# An antibody Fv against proteic killer suppression protein

The target was a bacterial proteic killer suppression protein.

Target sequence: MEVEFKNKKLQKCYEIHSKGVREFGDVVASKYILRINTIMAASNIDELNRMPVIRCHPLHGNREGQYAINLTGQMRLIFTLDGDKLQIAKIEEVSKHYDG

Starting heavy (HC) and light (LC) chains, each numbered sequentially: VH: QVQLQQSGAELVRPGTSVKISCKASGYPLKYYKIGWVKQRPGHGLEWIGDIQPLEDEINYNEKFKGKATLTADTSSSTAYMQLSSLTSEDSAVYFCATYFPLESYWGQGTTLTVSS VL: DIQMTQSSSSFSVSLGDRTTITCKASEDIKNSFAWFQQKPGNAPRLLISGATKLQTGVPSRFSGSGSGKDYTLSITSLQTEDVATYYCQQKSLQSWTFGGGTKLEIK

Predicted structure:
């Protein structure tokens, strides 16, 4: 899939590990890079949904149209899909996972 | 510039084991999957399996379960494939390769000869 | 498991000719598809990803087409350096499957 970033900060955190460490800490920064590489390597959203380890799922309510994948037990990566064939993943944020 | 450097050619006896290495430079191994491919003359390319070192995720082609064992050392940026109970059918060139979204990087290949 | 079938194991072609190589998947692979070139003694070289995307440094006489189960590599005006074996590949996050290869030879 093609990847776009909501902003320059998110892009630099992917390109430069130390920027991700300052923003998210070492473990989350490493997983962030890995998950974006995984999205890039995927042919479509269904392939991501078939990977149990990342727990890819759509979000609902005020986050309708967004997807989440796990970075850690406390943190997740939020993205949206775009393009005529939903082939573009736009990285929106790194978000805390709250216990409901 | 990513490079994958494999260990040198091996000449071994049947019934032994061998461990082939694949060192990544120019980029950390832990952010990628490393796949392994077998090539015998006239048999084309066969996928053996792959490993994602940060997640300890390993996938094997069913034909190679019990034959191949994949490991990785993220601190040395090196992936390994061990082949066990070697026979003449295991004589081949073995490649490591990255699964990356925009590019495909391949090692130079490691020739394994199993000879009595 | 997905199977990739290249119907021809070899072609004999003349320099300057147009040539096509076909590959069929056992199921719809939604363009999770690549073409590789391999010359003797070398590792495979990626030519085309996503069925149609020409890789940097690959000559424009190469092109890829197809969708679903059916994919084609086209070489317009064959050159001496294009004599090689060509492999199709289904590429996924959890497995790779290669076709049997198609060897191009000069008449």
């Amino acid at each position: 899939m093609e990847v776009e970033f909501k902003n320059k900060k998110l892009q630099k955190c992917y390109e430069i590990h130390s920027k991700g460490v300052r923003e998210f800490g070492d473990v989350v920064a490493s997983k962030y890079i890995l998950r974006i590489n995984t999205i890039m390597a995927a042919s479509n959203i269904d392939e991501l949904n078939r990977m149990p380890v990342i727990r890819c799922h759509p979000l609902h309510g005020n986050r309708e149209g967004q997807y989440a994948i796990n970075l850690t037990g406390q943190m997740r990566l939020i993205f949206t899909l775009d393009g005529d064939k939903l082939q573009i993943a736009k990285i929106e944020e790194v978000s805390k996972h709250y216990d409901g | 510039q990513v490079q994958l450097q494999q260990s040198g050619a091996e000449l071994v006896r049947p019934g032994t084991s061998v461990k082939i290495s694949c060192k990544a430079s120019g980029y950390p191994l832990k952010y990628y999957k490393i796949g392994w491919v077998k090539q015998r003359p006239g048999h084309g390319l066969e996928w053996i399996g792959d490993i994602q070192p940060l997640e300890d995720e390993i996938n094997y082609n069913e034909k190679f379960k019990g034959k191949a064992t994949l490991t990785a050392d993220t601190s040395s940026s090196t992936a390994y494939m061990q082949l066990s109970s070697l026979t003449s059918e295991d004589s081949a060139v073995y490649f490591c390769a990255t699964y990356f979204p925009l590019e495909s990087y391949w090692g130079q290949g490691t020739t394994l000869t199993v000879s009595s | 498991d997905i199977q990739m079938t290249q119907s021809s194991s070899s072609f004999s072609v003349s320099l300057g000719d147009r040539t096509t190589i076909t590959c069929k998947a056992s199921e719809d692979i939604k363009n999770s598809f690549a073409w590789f070139q391999q010359k003797p003694g070398n590792a495979p070289r990626l030519l085309i990803s996503g069925a149609t995307k020409l890789q940097t440094g690959v000559p424009s006489r190469f092109s890829g087409s197809g969708s679903g189960k059916d994919y084609t590599l086209s070489i317009t005006s064959l050159q001496t350096e294009d004599v090689a074996t060509y492999y199709c590949q289904q590429k996924s996050l959890q497995s790779w499957t290669f076709g049997g290869g198609t060897k191009l030879e000069i008449k």

All structures and effects described here came from computation, and none was measured experimentally.

## The hypervariable loops of both chains

The first variant combined HC Glu57 to Tyr with LC Ser92 to Phe. The old side chains only grazed the target, at Met51 and Glu47 respectively. (Residues without HC or LC belong to the target.) Predicted binding improved, and this variant became the parent. HC Tyr57 lay against Val53 and LC Phe92 against Asp46 and Arg50, so the rings probably covered surface that had gone unused.

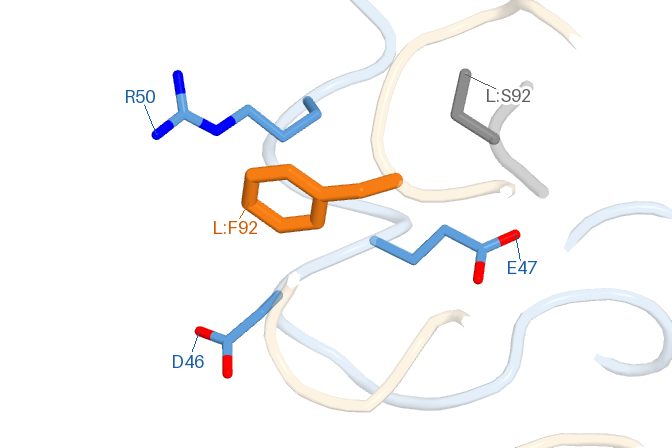
LC Ser92 to Phe near Asp46, Glu47 and Arg50, with the old side chain gray, the new one orange and target residues blue. In every panel, a dashed line is a polar contact in that particular model; only those that persist from model to model count as bonds in the text.

Next came HC Tyr31 to Lys, LC Asn31 to Thr and LC Phe92 to Val. HC Tyr31 had rested on Ser30, Ile33 and Leu34, its backbone hydrogen-bonded to Asn37. LC Asn31 had brushed Ser43 and Asn44, and LC Phe92 had covered Asp46 and Arg50. The predicted effect was strongly negative. No reliable pose emerged, though losing both aromatic rings was a plausible cause.

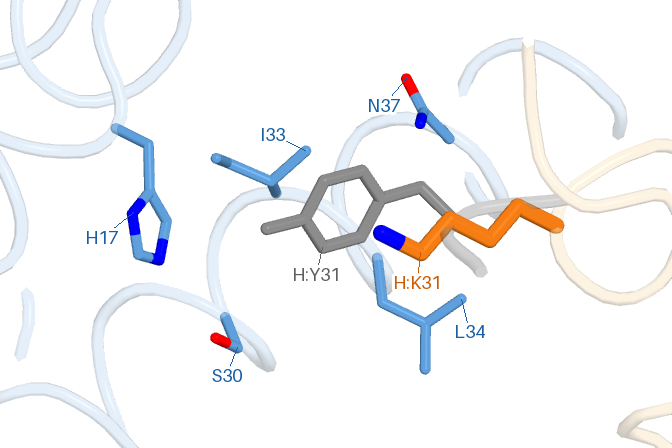
HC Tyr31 to Lys, with His17, Ser30, Ile33, Leu34 and Asn37.

HC Tyr31 was then changed to Phe, together with HC Tyr99 to Phe and HC Pro101 to Arg. HC Tyr99 had made no consistent contact, while HC Pro101 had sat against Met40. Predicted binding was improved, and all three substitutions were carried forward. HC Phe31 contacted His17, Ser30 and Ile33 and kept the backbone bond, while HC Phe99 reached Ala41. HC Arg101 only skimmed Tyr14 and Met40, but HC Leu102 now met Met40. Better nonpolar packing may have helped, although no single substitution could be credited.

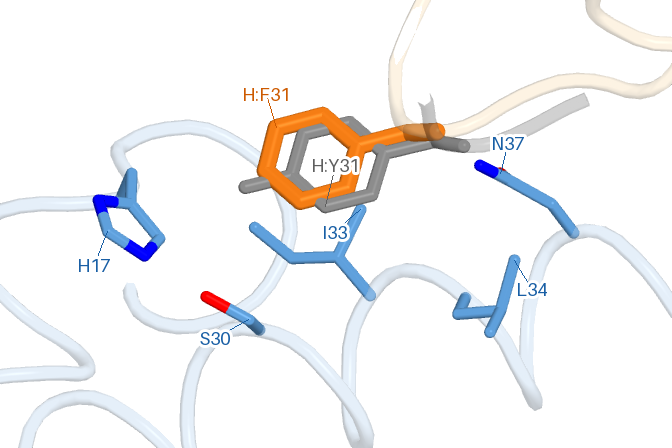
HC Tyr31 to Phe, with His17, Ser30, Ile33, Leu34 and Asn37.

## Around Lys31, Arg35 and Glu47

HC Glu55 to Trp was paired with LC Lys53 to Tyr. HC Glu55 had lain against Lys31 and Leu34 and formed salt bridges with Lys31 and Arg35, while LC Lys53 had paired with Glu2. This variant reduced predicted binding. HC Trp55 spread over Ser30, Lys31 and Leu34, and LC Tyr53 found Leu86, but the extra packing apparently did not repay the lost charge pairs.

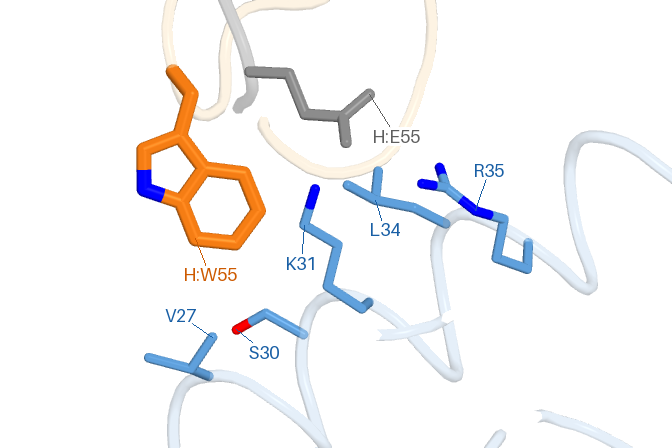
HC Glu55 to Trp, with Ser30, Lys31, Leu34 and Arg35.

Another variant returned HC Phe99 to Tyr and changed LC Ser32 to Arg. In the parent, the phenylalanine touched Ala41 and the serine hydrogen-bonded to Glu47. Predicted binding was greatly reduced. HC Tyr99 again lacked a lasting contact. LC Arg32 bonded to the backbone of Ala41 and leaned on Ser43 instead of pairing with Glu47, and LC Lys30 lost Asn44 and Asp46. Arginine may have been too long for this spot.

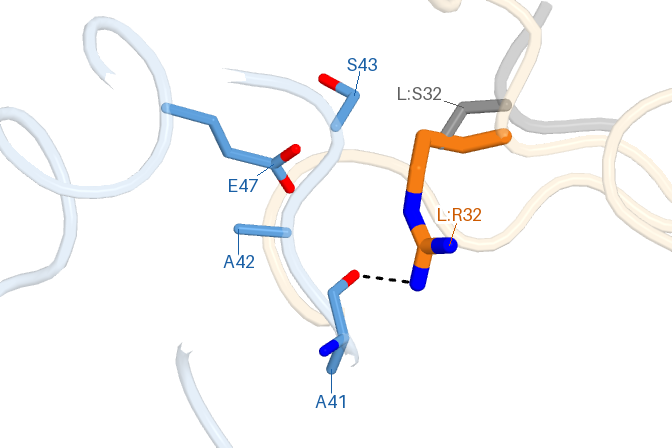
LC Ser32 to Arg, with Ala41, Ala42, Ser43 and Glu47.

HC Glu55 to Tyr and LC Ser32 to Asn replaced the partner of Lys31 and Arg35 along with the hydrogen-bond donor to Glu47. The result was a large reduction in predicted binding. The pose moved: HC Tyr55 still touched Lys31 and Leu34 but could form no salt bridges, and LC Asn32 bonded to Ser43 instead. Those polar contacts had probably helped hold the Fv in register.

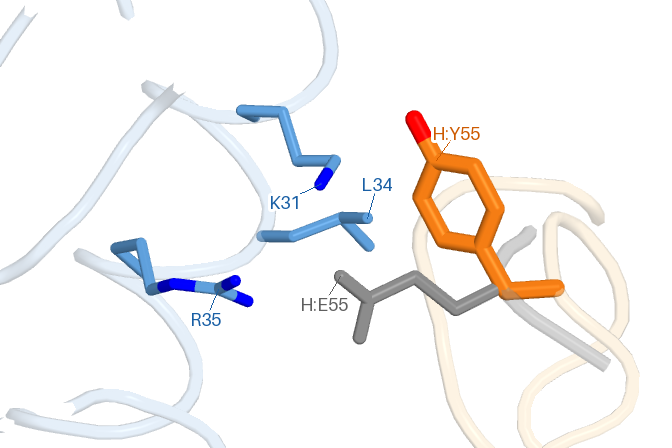
HC Glu55 to Tyr, with Lys31, Leu34 and Arg35.

## The Ser30 to Asn37 helix face

HC Phe31 to Pro came with LC Phe92 to Leu. The first ring had contacted His17, Ser30 and Ile33, and the second Asp46 and Arg50. The predicted effect was markedly negative. In a shifted pose, HC Pro31 retained Ser30 and Ile33 but lost the backbone bond to Asn37, perhaps because proline constrains the loop and lacks an amide hydrogen. LC Leu92 only grazed Ser43 and Glu47.

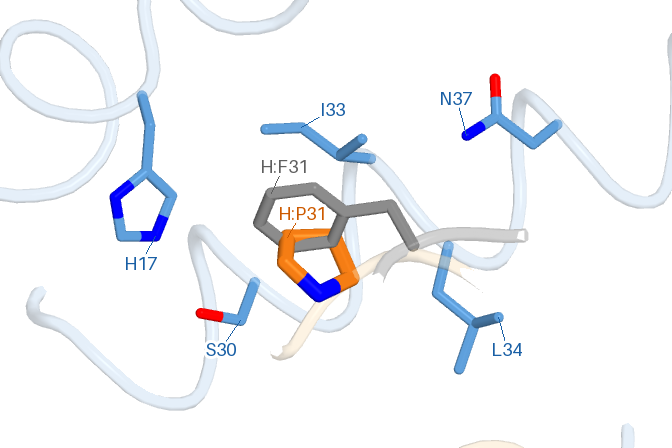
HC Phe31 to Pro, with His17, Ser30, Ile33, Leu34 and Asn37.

The next variant combined HC Phe31 to Tyr, LC Ser32 to Arg and LC Gly50 to Thr. These positions had respectively met the helix face, bonded to Glu47 and brushed Ser43. Predicted binding was sharply reduced, and the complex could not be modelled with confidence. Since earlier designs had accommodated HC Tyr31, crowding by the larger LC side chains seemed the likelier explanation.

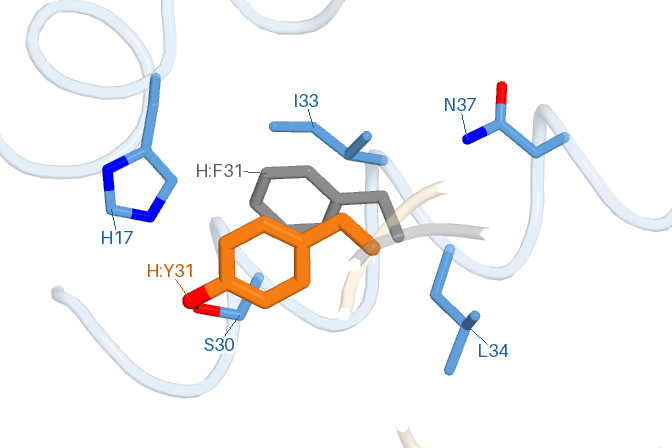
HC Phe31 to Tyr, with His17, Ser30, Ile33, Leu34 and Asn37.

HC Phe31 to Tyr was also tried with LC Phe92 to Ser, restoring the starting residues beside Ile33 and Arg50. Here the predicted effect was strongly negative. HC Tyr31 kept much of the packing and added hydrogen bonds to His17 and Ser30. LC Ser92, however, scarcely reached Glu47, and LC Ser32 lost its bond to that residue. The contacts pointed mainly to the missing LC ring, although neither substitution was isolated.

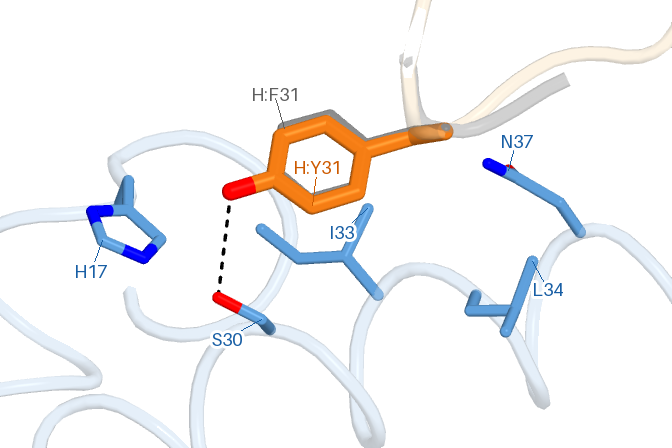
HC Phe31 to Tyr, with His17, Ser30, Ile33, Leu34 and Asn37.

HC Tyr32 to Asp accompanied HC Leu54 to Lys. The tyrosine had lain against Asn37 and hydrogen-bonded to it, and the leucine had covered Ser30 and Leu34. Predicted binding was much reduced. The pose changed, leaving HC Asp32 marginally in contact with Leu34 and HC Lys54 with Lys31. Both pairings looked unsuitable, putting a charge beside a hydrophobic side chain and like charges beside each other.

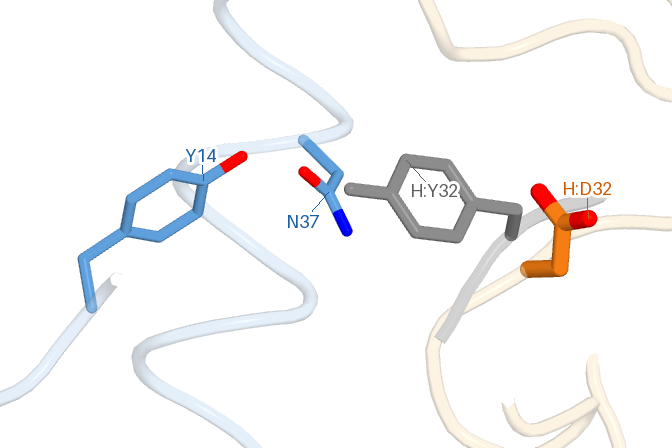
HC Tyr32 to Asp, with Tyr14 and Asn37.

## Around Met40, Ser43 and Glu47

HC Arg101 to His and LC Ser32 to Ala altered a light contact with Tyr14 and Met40 and the hydrogen bond to Glu47. A large negative effect was predicted. HC His101 just reached Tyr14, LC Ala32 only skimmed Ser43 and Glu47, and LC Phe92 lost Asp46. Alanine is essentially serine without its hydroxyl, so that group may have mattered, though the histidine could have contributed.

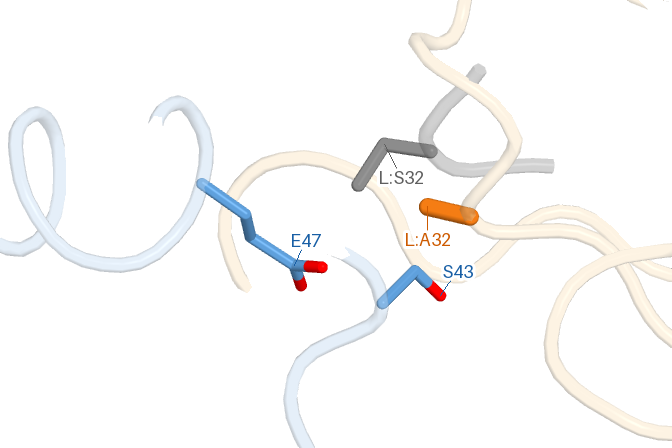
LC Ser32 to Ala, with Ser43 and Glu47.

HC Glu55 to Thr and LC Ser32 to Gly shortened the side chains that engaged Lys31, Arg35 and Glu47. This greatly reduced predicted binding. HC Thr55 kept only a faint contact with Leu34 and LC Gly32 with Ser43, while LC Lys30 and LC Phe92 both left Asp46. Removing polar anchors from both chains probably loosened their neighbours too.

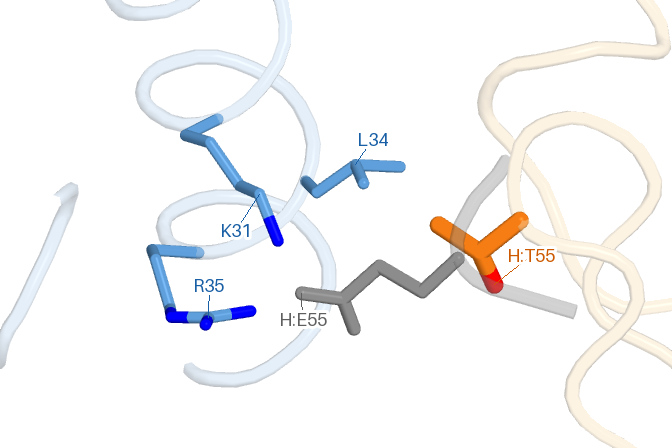
HC Glu55 to Thr, with Lys31, Leu34 and Arg35.

LC Ser32 to Gly was then combined with HC Leu102 to Gly, removing the side chains that met Glu47 and Met40. The predicted effect was negative. HC Gly102 made no stable contact, LC Gly32 merely brushed Ser43 and Asn44, and LC Lys30 came near the like-charged Arg50. The penalty was smaller than in the preceding variant, suggesting that HC Glu55 mattered more than HC Leu102.

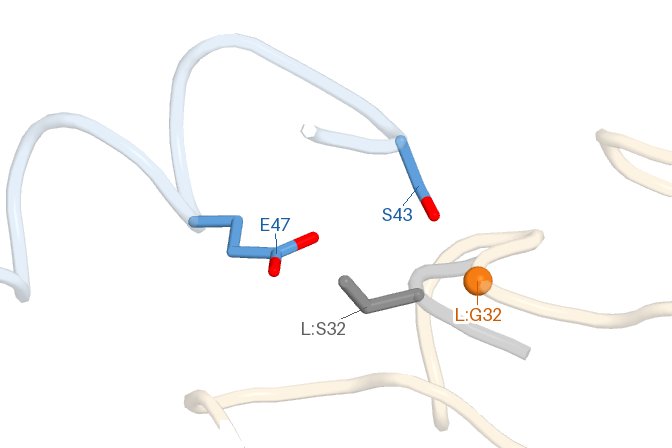
LC Ser32 to Gly, with Ser43 and Glu47.

## Around Leu34 and Arg35

HC Tyr32 to Ile was paired with HC Gln52 to Glu. The tyrosine had bonded to Asn37, and the glutamine had rested on Leu34. Predicted binding improved, making this the new parent. HC Glu52 formed a salt bridge with Arg35, while HC Ile32 only grazed Leu34. HC Tyr27 took over hydrogen bonding to Asn37, and LC Lys91 paired with Glu47. The new charge pairs probably outweighed the packing lost at Ala41 by HC Phe99 and at Met40 by HC Leu102.

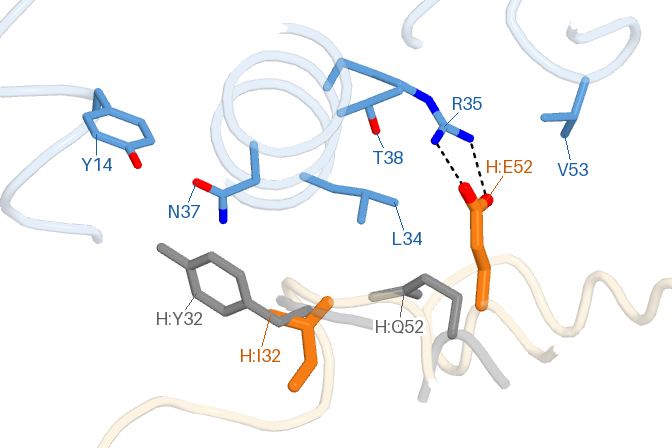
HC Gln52 to Glu and HC Tyr32 to Ile, with Tyr14, Leu34, Arg35 and Asn37.

HC Leu54 to Asn and LC Leu93 to Ile changed one leucine lying across Ser30, Lys31 and Leu34 and another against Arg50. Predicted binding was reduced. HC Asn54 hardly reached Ser30 and Lys31, LC Ile93 made little contact with Arg50, and HC Glu55 lost its salt bridge to Arg35. Leucine's shape and nonpolar surface apparently fitted these sites better.

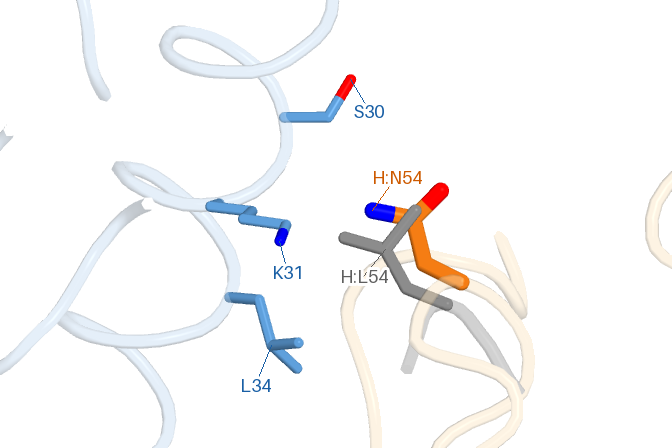
HC Leu54 to Asn, with Ser30, Lys31 and Leu34.

## The resulting interface

The best design was the parent carrying HC Phe31, Ile32, Glu52, Tyr57, Phe99 and Arg101, together with LC Phe92. Its predicted binding was greatly improved over the start, and its interface was modelled with confidence.

Final sequences: VH: QVQLQQSGAELVRPGTSVKISCKASGYPLKFIKIGWVKQRPGHGLEWIGDIEPLEDYINYNEKFKGKATLTADTSSSTAYMQLSSLTSEDSAVYFCATFFRLESYWGQGTTLTVSS VL: DIQMTQSSSSFSVSLGDRTTITCKASEDIKNSFAWFQQKPGNAPRLLISGATKLQTGVPSRFSGSGSGKDYTLSITSLQTEDVATYYCQQKFLQSWTFGGGTKLEIK

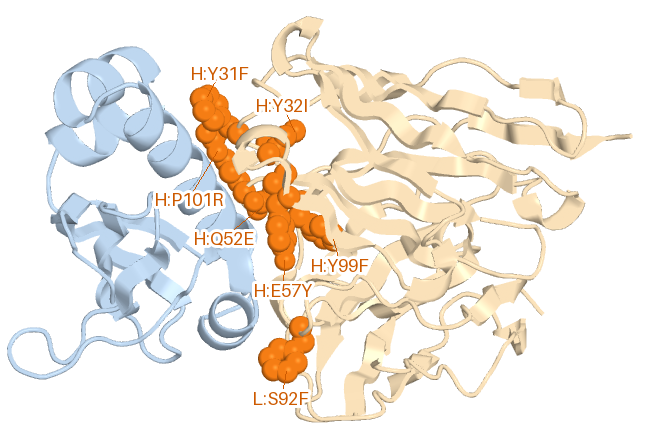
The final complex, with the target pale blue, the binder pale orange and side chains that differ from the start as orange spheres.

Because substitutions always came in groups, the preferences at individual positions remained inferences. On the heavy chain, the predictions favored an aromatic residue at HC 31, preferably Phe, against His17, Ser30 and Ile33, with its backbone bonded to Asn37. They also favored Leu at HC 54 over Leu34, and glutamates at HC 52 and HC 55 facing the basic patch of Lys31 and Arg35. HC Tyr57 covered Val53, and HC Arg101 ended up bonded to Tyr14 and resting on Met40.

On the light chain, they favored a small hydrogen-bond donor, Ser, at LC 32 for Glu47, supported by LC Lys91. Phe at LC 92 and Leu at LC 93 suited the surface around Asp46 and Arg50.

The predictions argued against neutral residues at HC 55, polar or charged ones at HC 54, and Lys or Pro at HC 31. They likewise disfavored enlarging LC Ser32, removing its hydroxyl, or giving up the ring at LC 92.